Client: The target is a DUF3139 domain-containing protein from Eubacteriales, possibly just one domain of it.

Target sequence: MKGDAVKKYWKRIMVGVTFLVIAWTALKPEYRVVFQLRSSGRDYTETMVCVVVKHVWLKKQLDKTADEVVREHRRINYDTPTNEITLIFYRSMKDFDNGIGWKQYTYRADGNEVELIAEDSWP

Starting minibinder: MSKQEEKMAIISLLSREDPELAASLRKSGEPKQVDLIREDDDYILYVDGKKFIFSREEFESAAARAVDQ

Computed backbone of the complex, before any changes:
């Protein structure tokens, strides 16, 4: 491609693309599981997974993150049955320490299937 | 009792009983599995192969104190 406009701005375009790539990779959504609790009563077992997220602003990003967390949890804990999995998302470790949750997803986890049955947000 | 209240109670009581184990729950990487069994008179906590038994009153008091902070 040899247009005069492309030659004039080539270095600026390359610098701009480089910064965009760096910014994109530095701002990629991340998550970290910081606490897991299995709580059992007479006939029902509940599992709570506390997750701190970084660079998650859109609901679609959080939904994708939640699906990945649940899938990974069941893969690692395949031999530990539970009836229900609740994900509690926190925006920071400080919020986790202070009990300031952001979003909660509740999944039915009977058998081999996992189904999202509730979403709740803190005010 | 909410799930967050249970978490805070567990952390509080475990910090009293085994501070090193409580600190290890925050170790980076793979979190330890914490199991809580609710019985009529007791809460039984299993962490890292160790067993802790708390009375219902003791556990619920710890949860109440955690909420007030």
């Amino acid at each position: 491609m040899k247009g005069d406009a492309v030659k004039k701005y080539w270095k600026r375009i390359m610098v701009g693309v480089t910064f965009l790539v760096i910014a994109w990779t530095a701002l990629k959504p991340e998550y970290r599981v910081v606490f897991q609790l299995r709580s059992s009563g007479r006939d029902y077992t509940e599992t709570m997974v506390c997750v701190v997220v970084k660079h998650v602003w859109l609901k679609k990003q959080l939904d994708k993150t939640a699906d990945e967390v649940v899938r990974e949890h069941r893969r690692i804990n395949y031999d530990t049955p539970t009836n229900e999995i609740t994900l509690i998302f926190y925006r920071s470790m400080k919020d986790f320490d202070n009990g300031i949750g952001w979003k909660q997803y509740t999944y039915r986890a009977d058998g081999n299937e996992v189904e999202l049955i509730a979403e709740d947000s803190w005010p | 009792m909410s799930k967050q209240e249970e978490k805070m109670a567990i952390i509080s009581l475990l910090s009293r009983e085994d501070p090193e184990l409580a600190a290890s729950l925050r170790k980076s990487g793979e979190p330890k599995q914490v199991d809580l069994i609710r019985e009529d008179d007791d809460y039984i906590l299993y962490v890292d192969g160790k067993k802790f038994i708390f009375s219902r009153e003791e556990f619920e008091s710890a949860a109440a104190r955690a909420v007030d902070q």

Consultant: The structures and binding changes here are all computed predictions of each variant's interface, not measurements.

Client: What does D35E do to the binder?

Consultant: It is predicted to be tolerated, leaving binding about the same. Asp35, on the binder's first strand, rests against the target's Arg38 and forms a salt bridge with it. Glutamate is longer but has the same charge and keeps both interactions. The starting design remains the parent sequence.

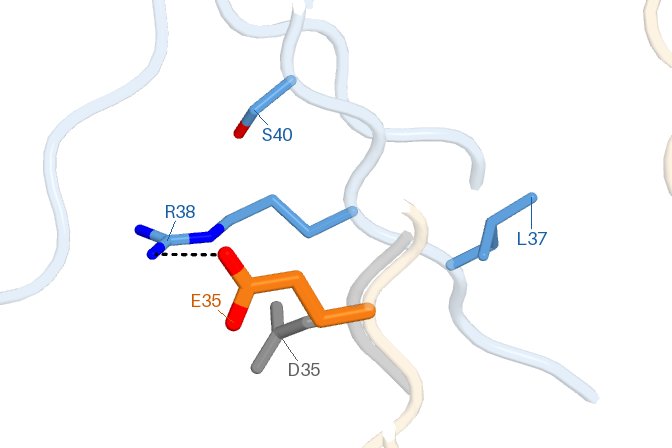
D35E near the target's Leu37, Arg38 and Ser40, with the old side chain gray, the new one orange and target residues blue. Here and below, any dashes link polar atoms that lie close in one sampled model; a bond that most other predictions lack is treated as absent in the text.

Client: What about K3E/S28A/V34I/L36F?

Consultant: Predicted affinity is far lower, and no reliable bound structure emerges. In the parent, Lys3 on the binder's first helix pairs with the target's Glu46 and Glu84, so a glutamate there might be repelled. The binder's Val34 and Leu36 make backbone hydrogen bonds to a target strand, where bulkier side chains might fit poorly. No edit can be blamed individually, and none is kept.

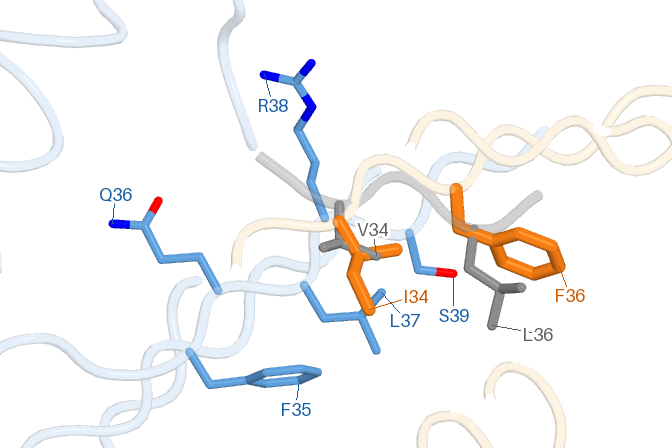
V34I and L36F with the target's Phe35, Gln36, Leu37, Arg38 and Ser39.

Client: How does R38L fare?

Consultant: It is expected to hurt. The binder's Arg38, on the same strand, makes a backbone hydrogen bond with the target's Ser40 and a salt bridge with its Glu46. Leucine preserves the backbone bond but has no charge, so the lost bridge is the likely cost. Arginine stays.

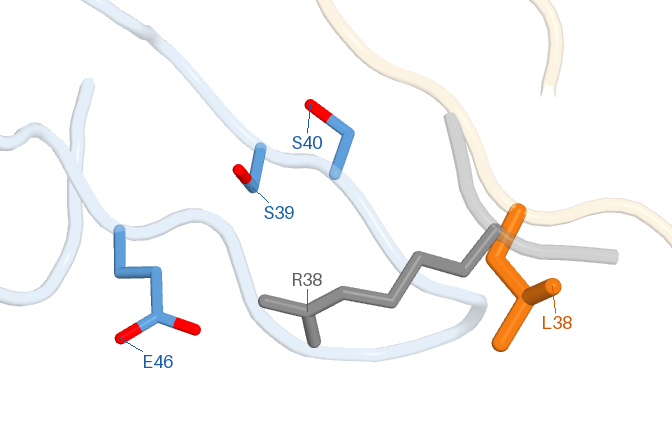
R38L beside the target's Ser39, Ser40 and Glu46.

Client: And E30S?

Consultant: Computed binding is essentially unchanged. This binder position lies in a loop, and neither glutamate nor serine makes lasting contact with the target. The parent sequence stays as it is.

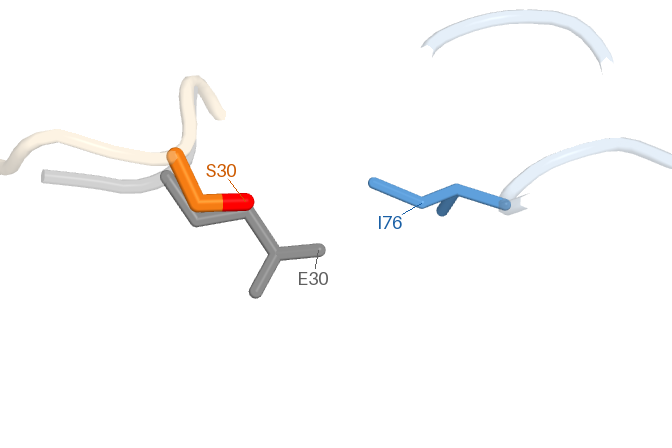
E30S with the target's Ile76.

Client: What happens with I10Q?

Consultant: The variant is predicted to bind far more weakly, with no dependable placement on the target. Ile10, on the binder's first helix, sits against the target's Leu37. Glutamine puts a polar amide where two hydrocarbon side chains meet, which probably spoils that contact or unsettles the helix's own packing. Isoleucine is retained.

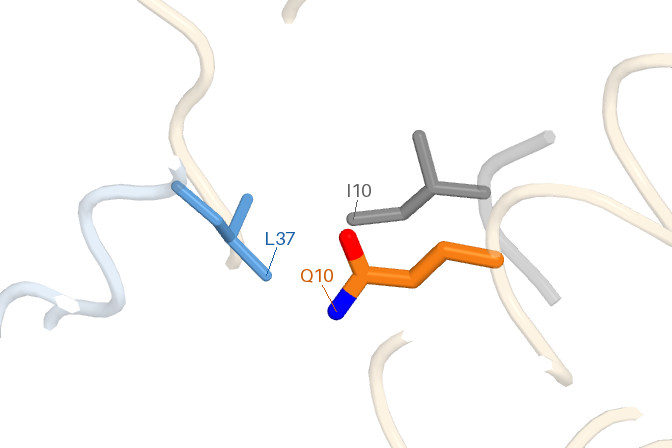
I10Q next to the target's Leu37.

Client: The next step is K7G/L25Y/S28Y/L36Y.

Consultant: That set is predicted to be severely damaging, and the complex becomes too uncertain to read. Lys7, on the binder's first helix, lies against the target's Phe35, Met48 and Phe96 and hydrogen-bonds to the Phe96 backbone. Glycine removes that side chain and tends to destabilize helices, while the tyrosines add bulk near the interface. Either could matter, and the set is dropped.

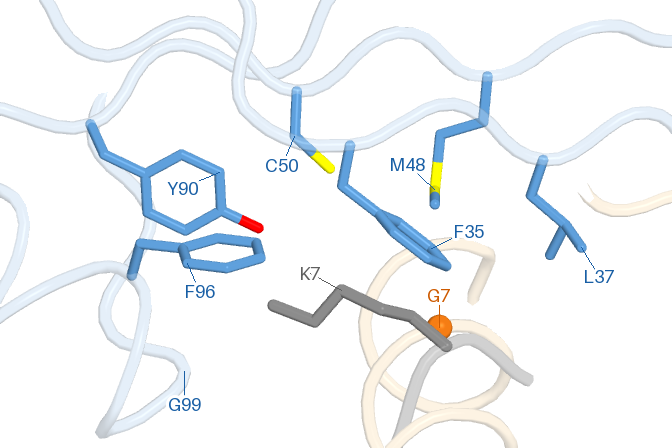
K7G among the target's Phe35, Leu37, Met48, Cys50, Tyr90, Phe96 and Gly99.

Client: What comes of K7F/E30Y/D35Y/D40Q?

Consultant: Computed binding goes down sharply. The binder's Phe7 touches the same nonpolar residues as lysine but cannot donate the hydrogen bond to the target's Phe96. Its Tyr35 still leans on the target's Arg38, without the salt bridge, and its Tyr30 and Gln40 find no stable partner. The lost polar interactions are plausible causes, though this step cannot separate them. The parent sequence stands.

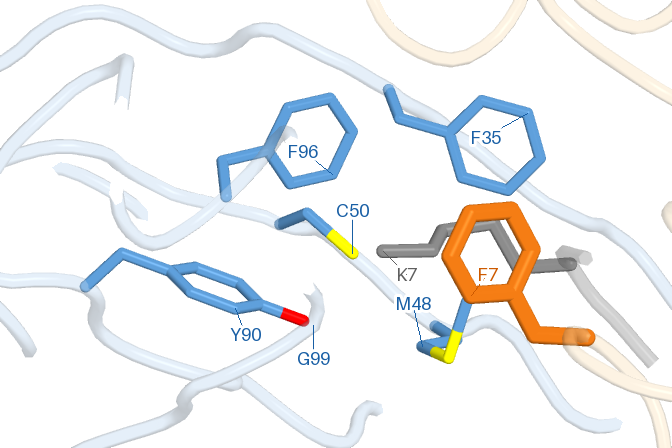
K7F with the target's Phe35, Met48, Cys50, Tyr90, Phe96 and Gly99.

Client: And I10L/P31I/Q33D/D35R?

Consultant: These edits are expected to hurt a great deal. The binder's Leu10 still meets the target's Leu37, but its Ile31 holds only the target's Val33, giving up proline's contact with Gln36. D35R replaces a salt bridge with a positive charge facing the target's Arg38, which may repel it. The binder's Lys7 also loses its hydrogen bond, and a new backbone bond from its Lys32 apparently cannot compensate. Nothing carries forward.

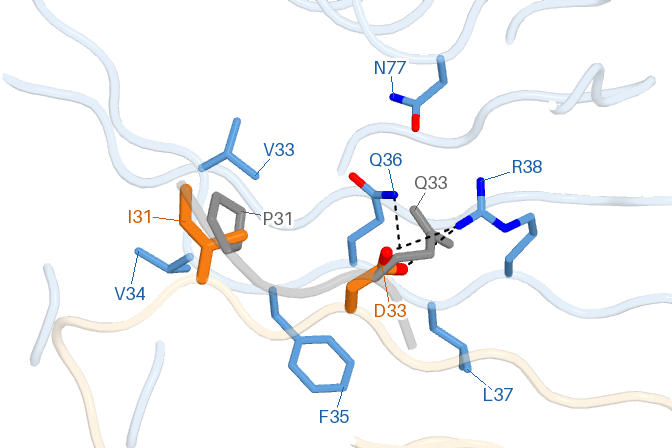
P31I and Q33D along the target's Val33 through Arg38, with its Asn77.

Client: Does D40Y change anything?

Consultant: Predicted affinity stays about level. Asp40, in a binder loop, only grazes the target's Arg42, and tyrosine settles against nothing, so there seems little to lose or gain. Aspartate remains.

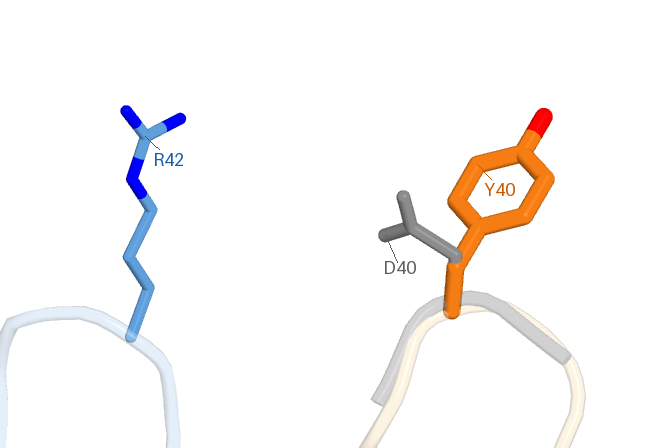
D40Y near the target's Arg42.

Client: What about K27E?

Consultant: It is predicted to be advantageous. Lys27, on the binder's second helix, has no persistent target contact, and glutamate just brushes the target's Arg32. A negative charge may suit that neighbor better, but so faint a contact does not really explain the gain. This variant becomes the parent sequence.

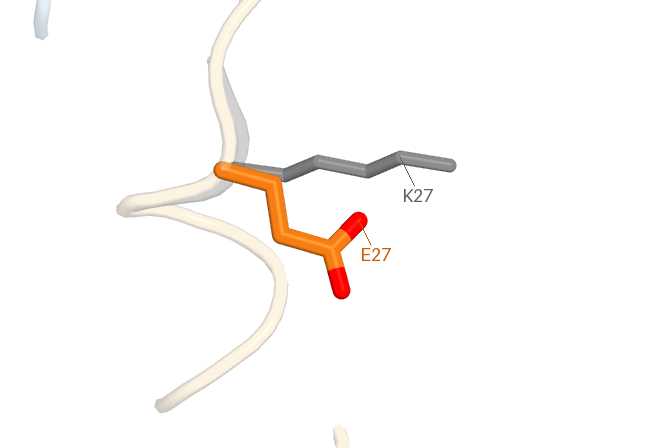
K27E, with no target residue close enough to be drawn.

Client: How does K7L do on that parent?

Consultant: Predicted affinity is lower. Here the binder's Lys7 hydrogen-bonds to the target's Tyr90 and the backbone of its Phe96. Leucine keeps the packing against Phe35, Met48 and Phe96 but forms neither bond, and the binder's Met8 loses touch with the target's Asp97. This suggests the site prefers a long chain with a charged tip to a purely nonpolar one. Lysine stays.

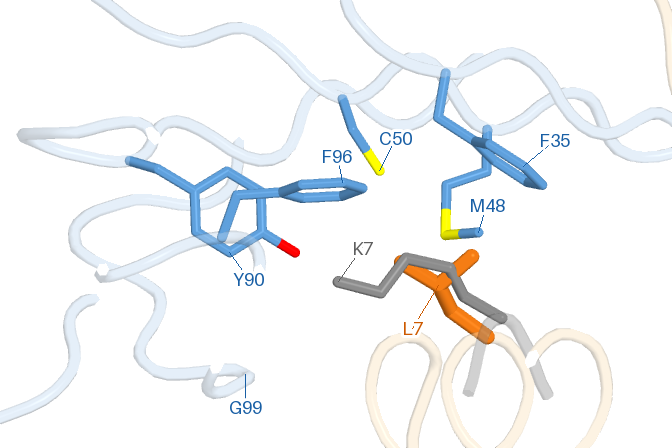
K7L facing the target's Phe35, Met48, Cys50, Tyr90, Phe96 and Gly99.

Client: And the combination Q4F/E6L/K7L/P31I?

Consultant: It is predicted to bind more weakly. The binder's Phe4 trades glutamine's contacts around the target's Ile88 and Tyr90 for Trp122 and Pro123. The edits at binder positions 4, 6 and 7 erase hydrogen bonds to the target's Tyr90, Ser39 and Phe96, and the salt bridge from binder Arg26 to target Asp97 disappears. K7L is unfavorable alone, so the other edits' share is unclear. The set is discarded.

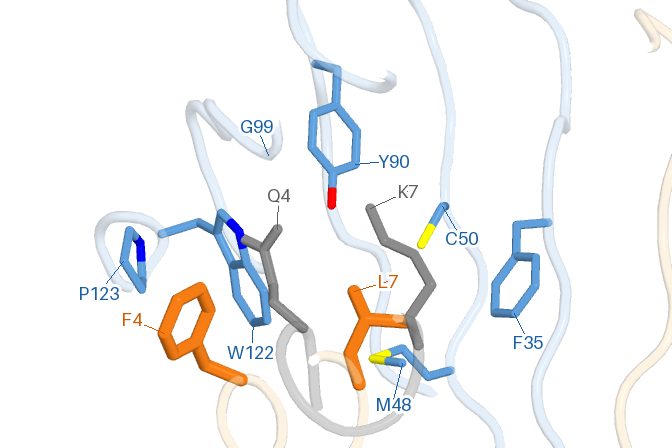
K7L and Q4F with the target's Phe35, Met48, Cys50, Tyr90, Gly99, Trp122 and Pro123.

Client: What does K3L do?

Consultant: Computed binding goes up. The binder gives up Lys3's salt bridges to the target's Glu46 and Glu84, and leucine nestles against Glu46 and Met48. Meanwhile the binder's Arg38 gains hydrogen bonds to the target's Ser39 and contact with Gly41, though binder Gln4 and Glu6 lose some packing. Exposed salt bridges are often worth little, and a compact nonpolar side chain may suit Met48 better. K3L joins K27E in the parent sequence.

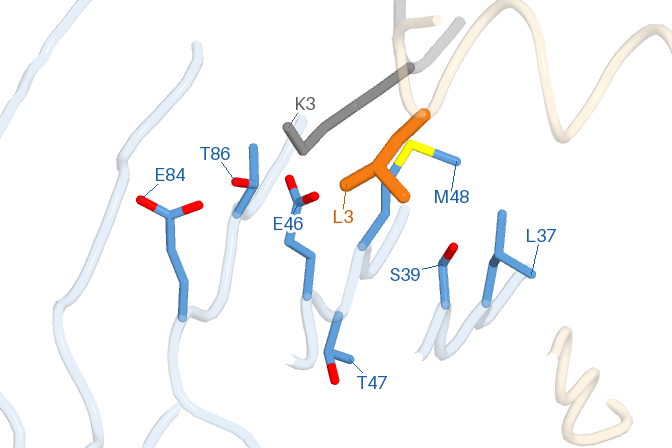
K3L among the target's Leu37, Ser39, Glu46, Thr47, Met48, Glu84 and Thr86.

Client: Next is Q4M/K7R/S28G/P31E.

Consultant: Together they are expected to help. The binder's Met4 touches the target's Met48 but lacks glutamine's hydrogen bond to Tyr90. Its Arg7, long and positive like lysine, lies against the target's Phe35, Met48 and Phe96, and arginine's flat tip often suits aromatic neighbors. In the binder's loop, Gly28 skims the target's Val34 and Phe96 while Glu31 keeps contact with Val33. Leu25, on the binder's second helix, now packs against the target's Phe35, perhaps because the loop sits differently. No single edit can take the credit, and all enter the parent sequence.

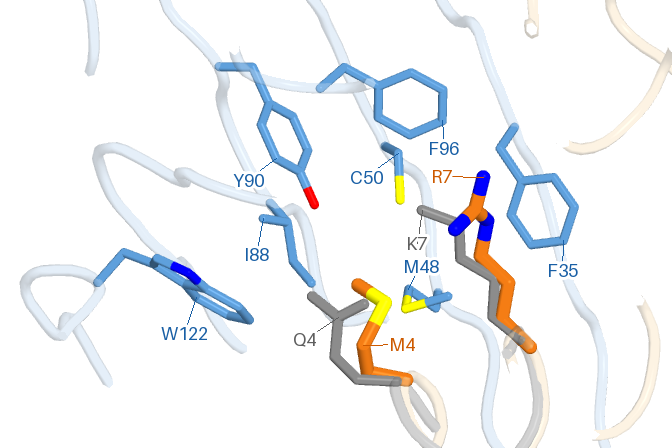
K7R and Q4M with the target's Phe35, Met48, Cys50, Ile88, Tyr90, Phe96 and Trp122.

Client: What if E27K puts the lysine back?

Consultant: The reversal is predicted to be tolerated, with no real change. Either residue makes only glancing contact near the target's Met93 and Phe96. The earlier benefit of glutamate therefore seems to depend on the surrounding sequence. The parent keeps Glu27.

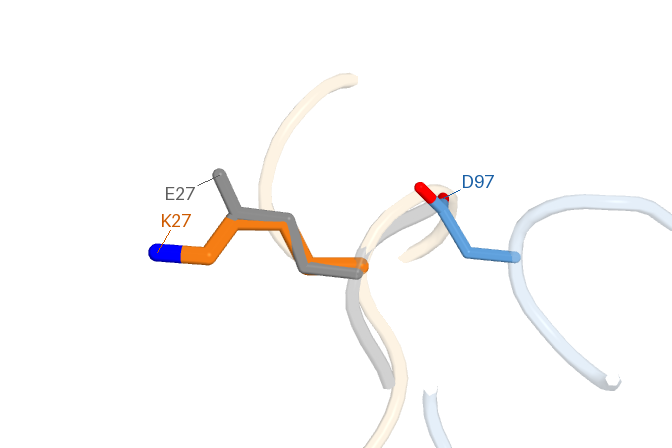
E27K near the target's Asp97.

Client: And L3Y/E6N/G28I/V34T?

Consultant: Predicted affinity is much lower, with no trustworthy binding arrangement. Tyrosine might crowd the spot that binder Leu3 fills by the target's Leu37, Glu46 and Met48, and asparagine might miss Glu6's hydrogen bond to the target's Ser39. Isoleucine restricts the binder's loop, and threonine adds polarity where Val34 meets the target's Phe35 and Leu37. These remain guesses, and the edits are not adopted.

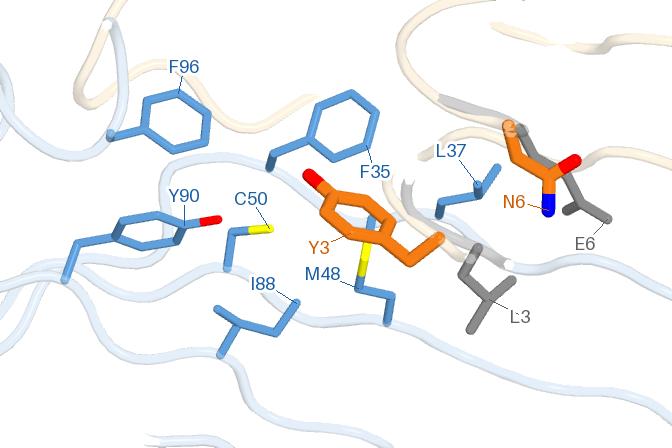
L3Y and E6N, laid onto the earlier design's pose, with the target's Phe35, Leu37, Met48, Cys50, Ile88, Tyr90 and Phe96.

Client: Which design is best overall?

Consultant: The one carrying K3L/Q4M/K7R/K27E/S28G/P31E, which is predicted to bind far more tightly than the start, with a confidently modelled interface.

Its sequence is: MSLMEERMAIISLLSREDPELAASLREGGEEKQVDLIREDDDYILYVDGKKFIFSREEFESAAARAVDQ

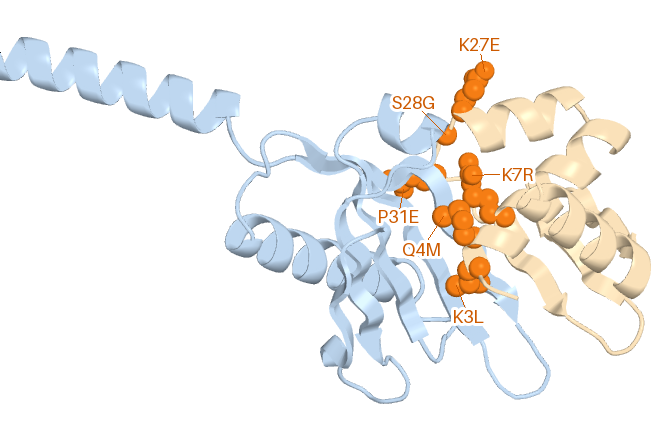
The whole final complex, with the target pale blue, the binder pale orange and side chains that differ from the start as orange spheres.

Client: So what does this target want from a binder?

Consultant: The predictions favor a strand that pairs with the target's own, alongside a helix covering its nonpolar patch. Binder Val34, Leu36 and Arg38 make the backbone bonds to the target's Gln36, Arg38 and Ser40. Along that strand, the favored side chains are an acid at binder position 35, facing the target's Arg38, and arginine at 38, reaching its Glu46.

On the helix, the predictions favor leucine at binder position 3 and isoleucine at 10, against the target's Met48 and Leu37. Position 7 suits lysine or arginine, lying across the target's Phe35, Met48 and Phe96. The binder's Met4, Glu6 and Leu25 add contacts whose separate worth is untested, while its positions 30 and 40 accept the substitutions tried singly.

The clearest things to avoid are a polar residue like glutamine at binder position 10 and leucine in place of the positive side chains at 7 or 38. Replacing Val34 or Leu36, or removing the acid at 35, also looks risky, though those edits appear only in combinations.